A leucine on a helix of precorrin-2 dehydrogenase from Bacillaceae offers a nonpolar foothold among charged side chains, and a 94-residue minibinder is modeled against it. All structures here are computed, and every effect on binding is a prediction drawn from them, not a measurement.

Target sequence: MNSHLPMMVEWKGRRVVVAGGGRVALKRVKTLMTCRAEIIVVSPSLHPELSLLEKSGEITCYRRTFTSSDSKGTDLLIIATSDQKENDRIAALSERIPLINRVDGGSGGNVHFPGFLKRGRLTISVSTDGASPMLASKLKQRLESEYGEGYGEYVDFLHHCRTLLKESSMNKETQHDFLREILKEDYHDTEAQKRVLDDIHSYRKGGGTCQD

Starting binder sequence: DDDEDKDIDVEALIKIFVILVKIEQNGTNIKQKLARAKRIVRQLKNEEIREKVMELVEEIMEANDDSGDVDDNDELIEKVKDVIVELVQKLEKK

Predicted complex (target, then binder):
Amino acid sequence: MNSHLPMMVEWKGRRVVVAGGGRVALKRVKTLMTCRAEIIVVSPSLHPELSLLEKSGEITCYRRTFTSSDSKGTDLLIIATSDQKENDRIAALSERIPLINRVDGGSGGNVHFPGFLKRGRLTISVSTDGASPMLASKLKQRLESEYGEGYGEYVDFLHHCRTLLKESSMNKETQHDFLREILKEDYHDTEAQKRVLDDIHSYRKGGGTCQD
Amino acid sequence: DDDEDKDIDVEALIKIFVILVKIEQNGTNIKQKLARAKRIVRQLKNEEIREKVMELVEEIMEANDDSGDVDDNDELIEKVKDVIVELVQKLEKK
Repeated sequence: MNSHLPMMVEWKGRRVVVAGGGRVALKRVKTLMTCRAEIIVVSPSLHPELSLLEKSGEITCYRRTFTSSDSKGTDLLIIATSDQKENDRIAALSERIPLINRVDGGSGGNVHFPGFLKRGRLTISVSTDGASPMLASKLKQRLESEYGEGYGEYVDFLHHCRTLLKESSMNKETQHDFLREILKEDYHDTEAQKRVLDDIHSYRKGGGTCQD
Repeated sequence: DDDEDKDIDVEALIKIFVILVKIEQNGTNIKQKLARAKRIVRQLKNEEIREKVMELVEEIMEANDDSGDVDDNDELIEKVKDVIVELVQKLEKK
């Protein structure tokens, strides 16, 4: 039995503080950029890529050590310095923050980042709860191979189909049957996708005939 | 004017860098993102930098069109990101 629960959290507009400026902090920042959080990095020194992300406006950086003022209004803290004593100090200052990830695995953390892959709207995450990081990595790698870079466009196509069918004159049962058939046909070809969307558009105008 | 051209080039290189990071994070609109990167490359004032970065972006575009070479695509993107970091650092040293 474990006490962890997988969740999809809406991070848009929420404040995330990353304490640390090395490659570990950089990896976490890149992950966070997918969710439109307000990302703040606090570290005396910054990896060059973090400096570029700051200049681009993607993140805010403070070139100093973490202080208790950095806890105010923070929804998620990521403790990612290379110094375990500094990480302990930061955790002690951060008791009011509801979600804390300690990359070094020390006490005070209550959030873990599983390995995950993202293909547009599709997210797949793998966790063995620490039992075998090697197995989790192997499974993630297999999923990355099976659901390659173009799969996000396929999932977007499925979303467009669903949206258009909801706006059509079809009843709910017919919409469901149509979506089931689209999924069975596994339309990964761009031309086939366009044809399916065009067919659904004919139903939106109220005059079309479903070919299936 | 030289300082103004360097500032323009630094800003453009950073935009290209962010596009490449976002391609690594998300598997959608890769062709559109690469096309936008190419348009930004054309805005670079330094001719040598523009030619070098254009070649690198075009290599990524070609690799992306060839679905049989996924591993090379990731490696190319990392190489281009490293080049961009170096170019920004050189331009900021004056």

That leucine, target Leu52, meets Phe17 from binder helix 1 and Val85 and Val88 from helix 4. The loop after binder helix 1 reaches target Gly120 and Gly152. Mutations are always in the binder, and each candidate is compared with the baseline, the best design so far.

## Candidate 1

Ile14Asp replaces a helix 1 residue resting against target Lys55 and Ser56, while Asn73Arg changes a helix 4 residue without steady contact. Predicted affinity decreases sharply, and no reliable pose emerges. Placing a charge in a packed contact is a plausible cause, although the mutations are not separated.

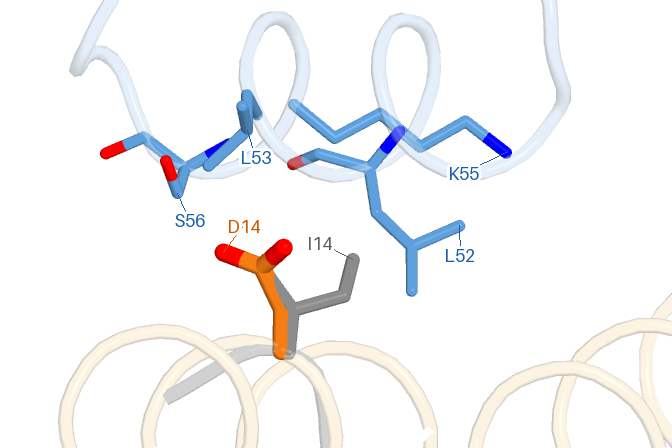
Ile14Asp overlaid on the earlier pose, with the old side chain gray, the new one orange, and target Leu52, Leu53, Lys55 and Ser56 blue. Each close-up shows one of several predicted models, with close polar atoms joined by dashes; the description keeps to bonds found in a majority of the models.

## Candidate 2

Thr28Tyr alters a loop residue lying against target Gly120 and Gly152. The candidate far outperforms the start in silico and becomes the baseline. Tyrosine keeps those contacts, adds packing on target Arg119 and hydrogen-bonds to target Asp156. Its ring probably covers the surface left open by the glycines. Binder Glu24 also gains a salt bridge to target Lys30.

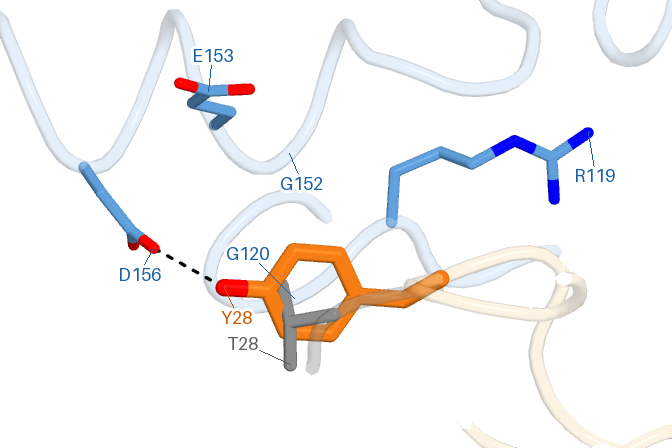
Thr28Tyr with target Arg119, Gly120, Gly152, Glu153 and Asp156.

## Candidate 3

Val70Asp changes a loop residue without steady contact, and Lys81Arg a helix 4 residue paired with target Glu49 near target Lys30. Predicted affinity increases, and both are kept. Arginine preserves the lysine's contacts, while the aspartate forms a salt bridge with target Arg119. That pairing may contribute, though neither mutation is isolated and binder Glu78 loses both attraction to target Lys30 and repulsion from target Glu49.

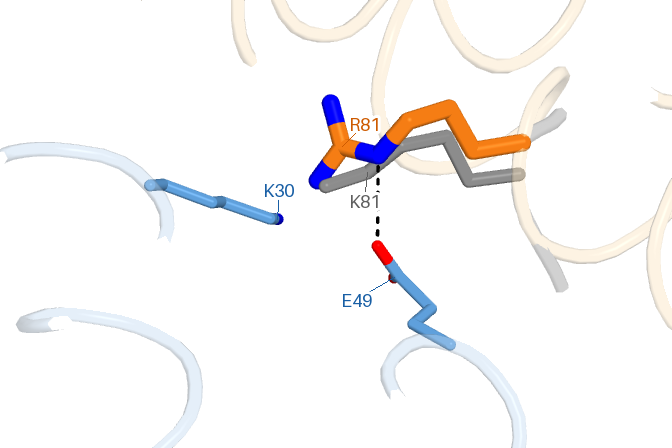
Lys81Arg with target Lys30 and Glu49.

## Candidate 4

Asn26Tyr and Gly27Gln alter loop residues that hydrogen-bond to the backbones of target Gly120 and Lys118, respectively. The pair is predicted to be harmless, without displacing the baseline. Tyrosine packs against target Thr34 and Lys118 and bonds to the former's backbone, while glutamine only grazes the target. The new contacts may offset those lost.

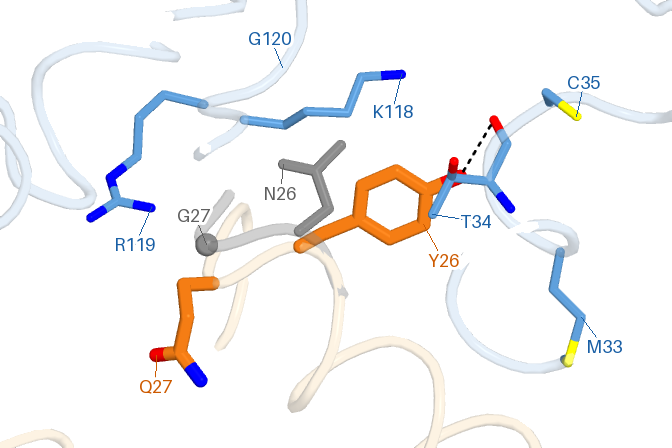
Asn26Tyr and Gly27Gln with target Thr34, Lys118, Arg119 and Gly120.

## Candidate 5

Asn64Ser shortens a helix 3 residue that brushes target Glu149. Predicted affinity is essentially unchanged, so the baseline stands. Serine's contact is equally marginal, which probably explains the result.

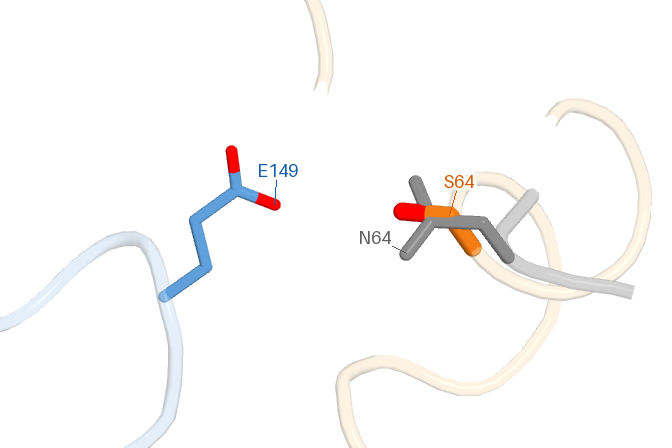
Asn64Ser with target Glu149.

## Candidate 6

Val18Gln changes a helix 1 residue packed against target Glu58, and Asp70Asn neutralizes the partner of target Arg119. The candidate badly underperforms in silico and cannot be placed confidently. Lost nonpolar packing, the lost salt bridge or both could be responsible.

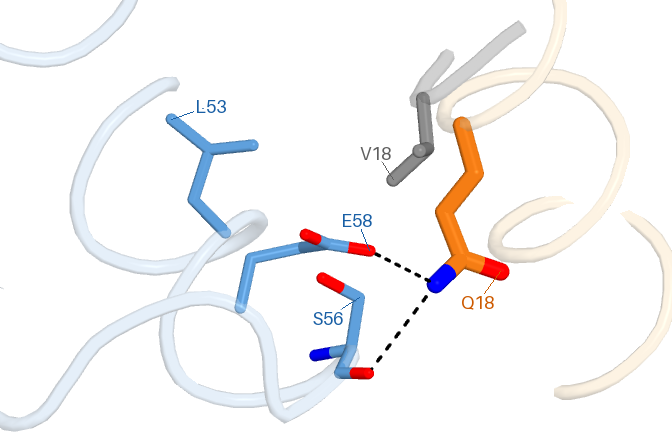
Val18Gln with target Leu53, Ser56 and Glu58.

## Candidate 7

Val18Asn replaces the same valine beside target Glu58, while Glu24Gln removes the charge paired with target Lys30. Together they are predicted to be very harmful, leaving no dependable pose. A polar residue at binder position 18 is again suspect, but again a salt bridge is removed with it.

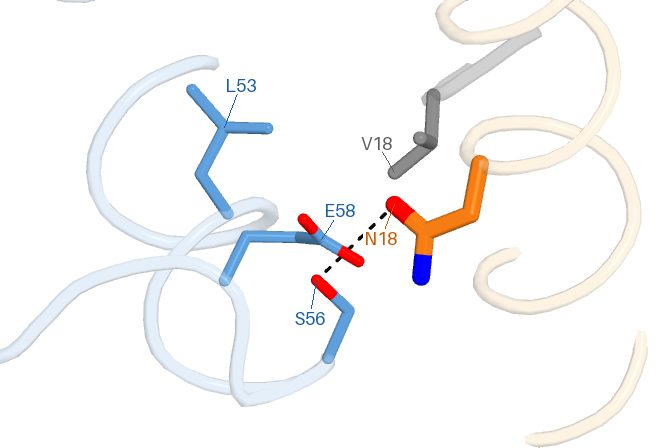
Val18Asn with target Leu53, Ser56 and Glu58.

## Candidate 8

Lys31Gly strips the side chain from a helix 2 residue whose backbone hydrogen-bonds to target Glu149. A large decrease in predicted affinity follows. The bond disappears, as does the packing of binder Tyr28 on target Arg119. Glycine's flexibility may loosen the helix and the adjoining loop.

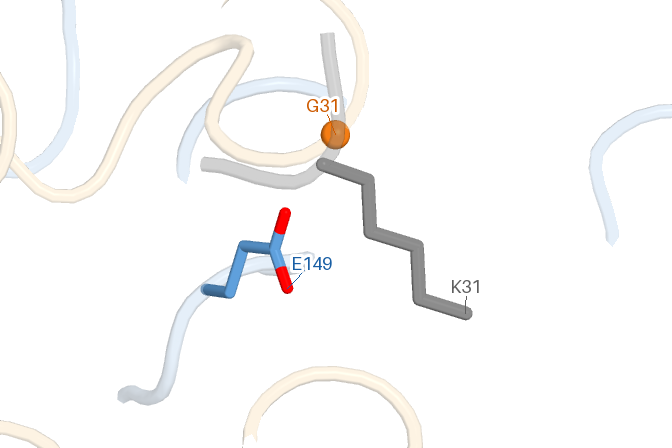
Lys31Gly with target Glu149.

## Candidate 9

Asn64Asp adds a charge where the binder skims target Glu149. It is predicted to be harmless but is not retained. The like charges now lie close, perhaps tolerated because solvent screens them.

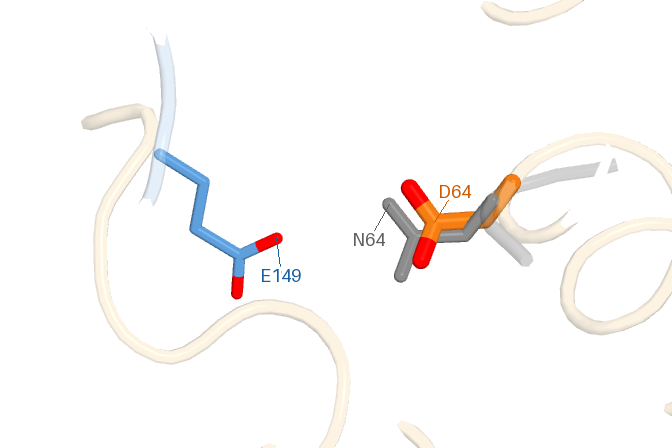
Asn64Asp with target Glu149.

## Candidate 10

Asn26Gln lengthens the loop residue contacting target Lys118 and Gly120, and Leu44Met changes one with no stable target contact. Predicted affinity holds steady, as does the baseline. Glutamine makes only glancing contacts, methionine stays unengaged, and binder Gly27 loses its backbone bond to target Lys118. The contacts do not explain why this costs so little.

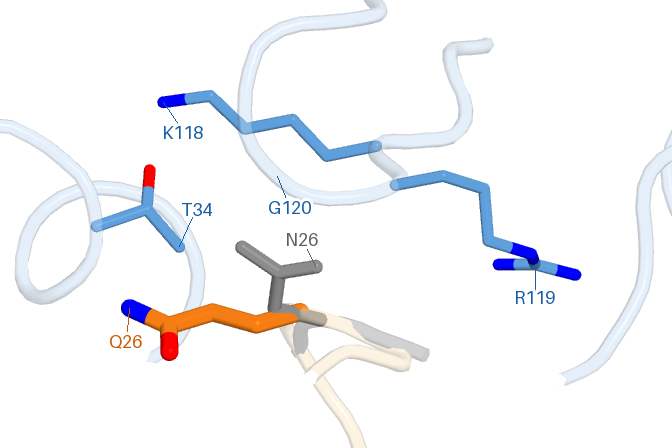
Asn26Gln with target Thr34, Lys118, Arg119 and Gly120.

## Candidate 11

Phe17Arg replaces the helix 1 ring seated on target Glu49, Leu52 and Leu53. This mutation is predicted to be severely harmful, and the pose becomes uncertain. Despite the nearby glutamate, the leucines likely demand a nonpolar partner.

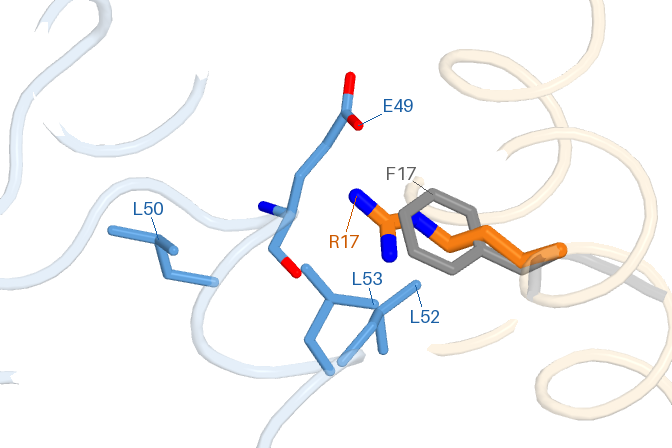
Phe17Arg overlaid on the earlier pose, with target Glu49, Leu50, Leu52 and Leu53.

## Candidate 12

Phe17Leu exchanges the same ring for a smaller hydrophobe, and Asp71Leu replaces a helix 4 residue bonded to target Gln141 near target Glu144. Predicted affinity decreases greatly. Binder Leu17 misses target Leu53, binder Leu71 has no steady contact, and binder Ile30 loses its backbone bond to target Glu149. The shorter reach at position 17 may matter, but its effect is not isolated.

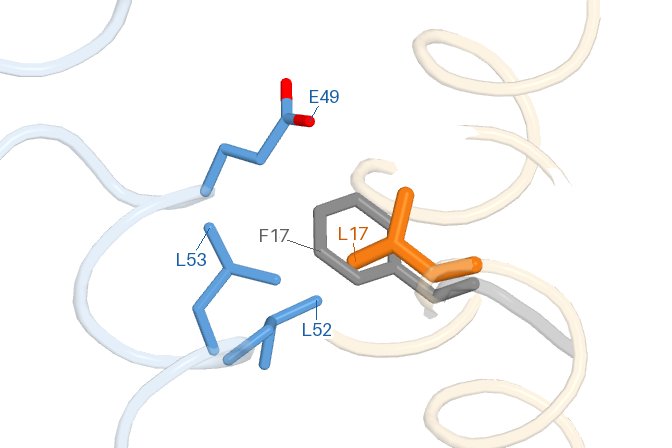
Phe17Leu with target Glu49, Leu52 and Leu53.

## Candidate 13

Gln89Leu alters a helix 4 residue that just reaches target Pro48. The candidate matches the baseline in silico and is not adopted. Leucine makes no lasting contact, suggesting a peripheral position.

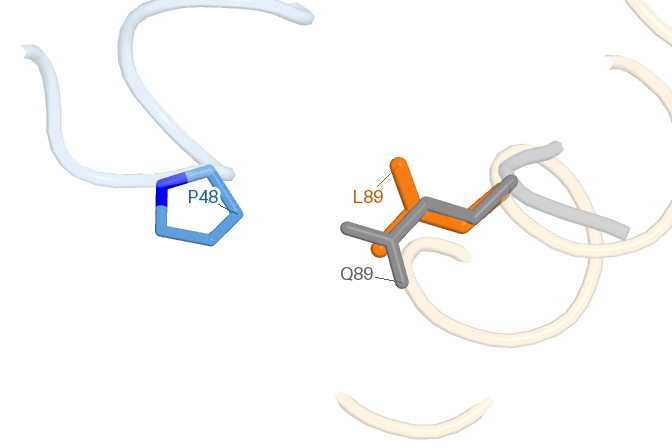
Gln89Leu with target Pro48.

## Candidate 14

Val85Tyr and Val88Thr change the helix 4 valines that rest on target Leu52. The combination is predicted to be strongly harmful. Tyrosine packs against target Pro48 and Leu52, whereas threonine scarcely reaches that leucine. Added bulk, added polarity or both may spoil the fit.

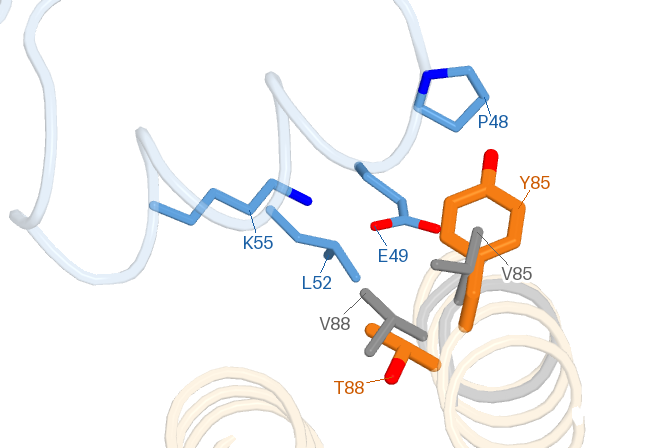
Val85Tyr and Val88Thr with target Pro48, Glu49, Leu52 and Lys55.

## Candidate 15

Ile8Phe changes a helix 1 residue without steady contact, and Asp71Ala removes the group bonded to target Gln141. Predicted affinity stays about level, and neither is kept. Phenylalanine remains unengaged, and alanine only brushes target Gln141. Relief of repulsion from target Glu144 may balance the lost bond, which also hints that Phe17Leu is the costlier mutation in candidate 12.

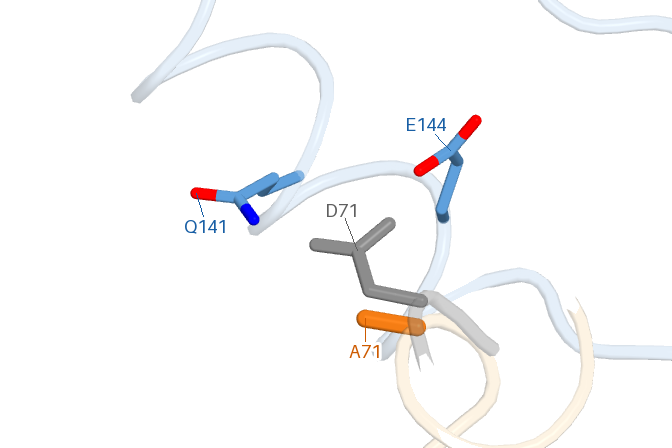
Asp71Ala with target Gln141 and Glu144.

## Candidate 16

Val18Ile enlarges the residue against target Glu58, and Asn64Asp recurs beside target Glu149. The candidate underperforms in silico. Isoleucine packs on target Ser56 instead, while target Glu149 loses its contacts with binder Ile30 and pairs with binder Lys31. Since Asn64Asp alone is neutral, the extra bulk at position 18 is the likelier cause.

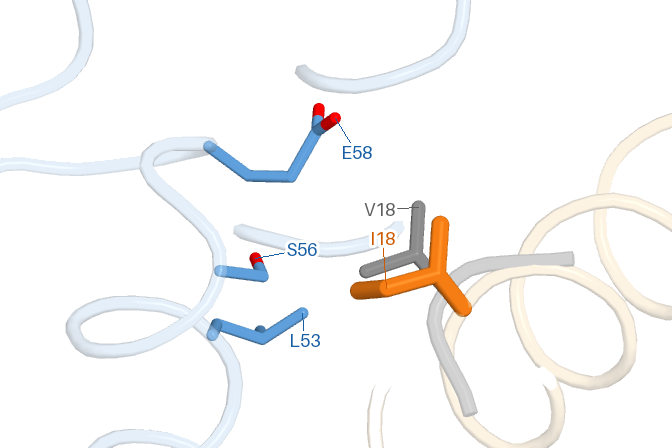
Val18Ile with target Leu53, Ser56 and Glu58.

## Candidate 17

Ile30Thr changes a helix 2 residue that packs against target Glu149 and bonds to it through the backbone, and Asn64His changes one that grazes it. The pair is predicted to be helpful and enters the baseline. Both new side chains hydrogen-bond to that glutamate, and the backbone bond persists. Donors plausibly suit the carboxylate, though neither mutation can be credited alone.

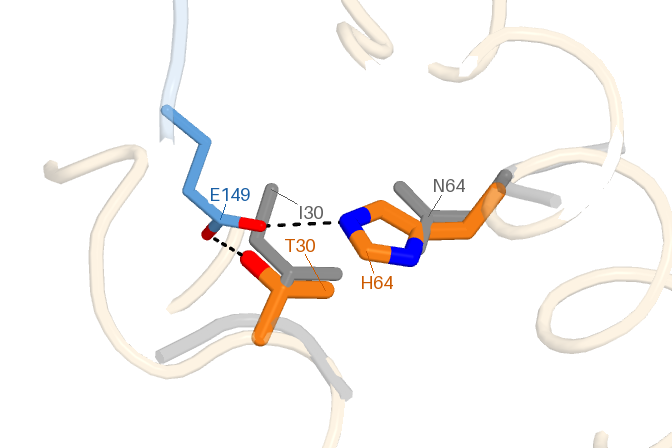
Ile30Thr and Asn64His with target Glu149.

## Candidate 18

Asn26Tyr replaces the residue contacting target Lys118 and Gly120, and Thr30Glu replaces a donor to target Glu149. Predicted affinity decreases. Tyrosine shifts to target Thr34, the new glutamate sits unbonded near target Glu149, and binder Tyr28 loses packing on target Asp156. Charge repulsion is the likelier explanation, since Asn26Tyr is tolerated in candidate 4.

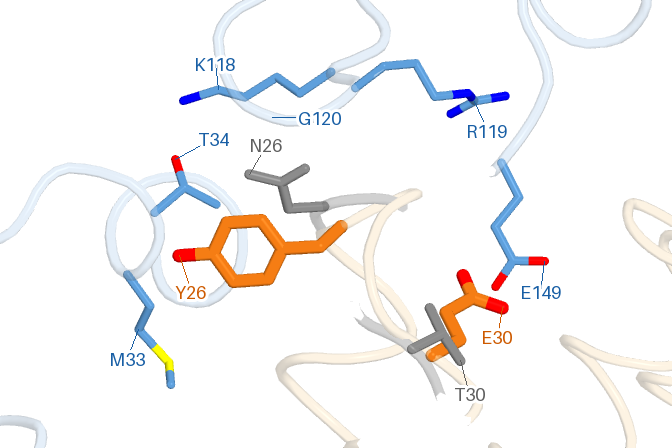
Asn26Tyr and Thr30Glu with target Thr34, Lys118, Gly120 and Glu149.

## Final design

Candidate 17 is the best overall and far outperforms the start in silico. It carries Thr28Tyr, Ile30Thr, Asn64His, Val70Asp and Lys81Arg.

Final binder sequence: DDDEDKDIDVEALIKIFVILVKIEQNGYNTKQKLARAKRIVRQLKNEEIREKVMELVEEIMEAHDDSGDDDDNDELIEKVRDVIVELVQKLEKK

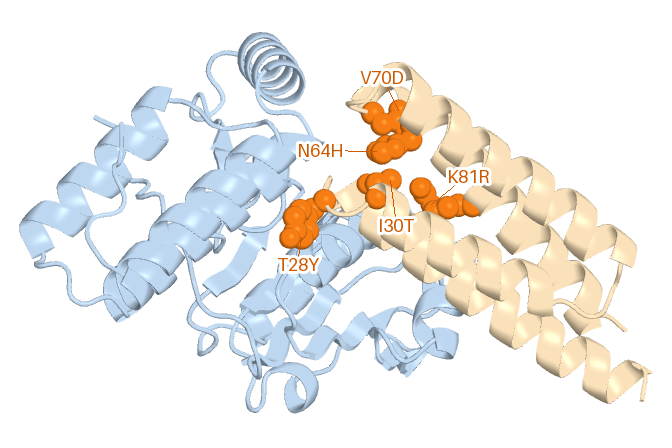
The final complex, with the target pale blue, the binder pale orange and side chains that differ from the start as orange spheres.

The predictions favor a closely fitted nonpolar face against the target helix bearing Leu52: binder Ile14, an aromatic Phe17, and compact valines at 18, 85 and 88. Around it, binder Lys22, Glu24, Arg81 and Glu92 form modeled salt bridges with target Glu58, Lys30, Glu49 and Lys55, respectively. The bridge from binder Asp70 is not evident in the final model, so its role is less certain.

At the other patch, the predictions favor tyrosine at binder position 28, covering the target glycines and bonding to target Asp156, together with hydrogen-bond donors at binder positions 30 and 64 for target Glu149. Binder positions 8, 26, 44 and 89 appear more permissive. The models argue against charge or polarity in the nonpolar face, resizing its side chains, glycine at position 31 and an acid at position 30.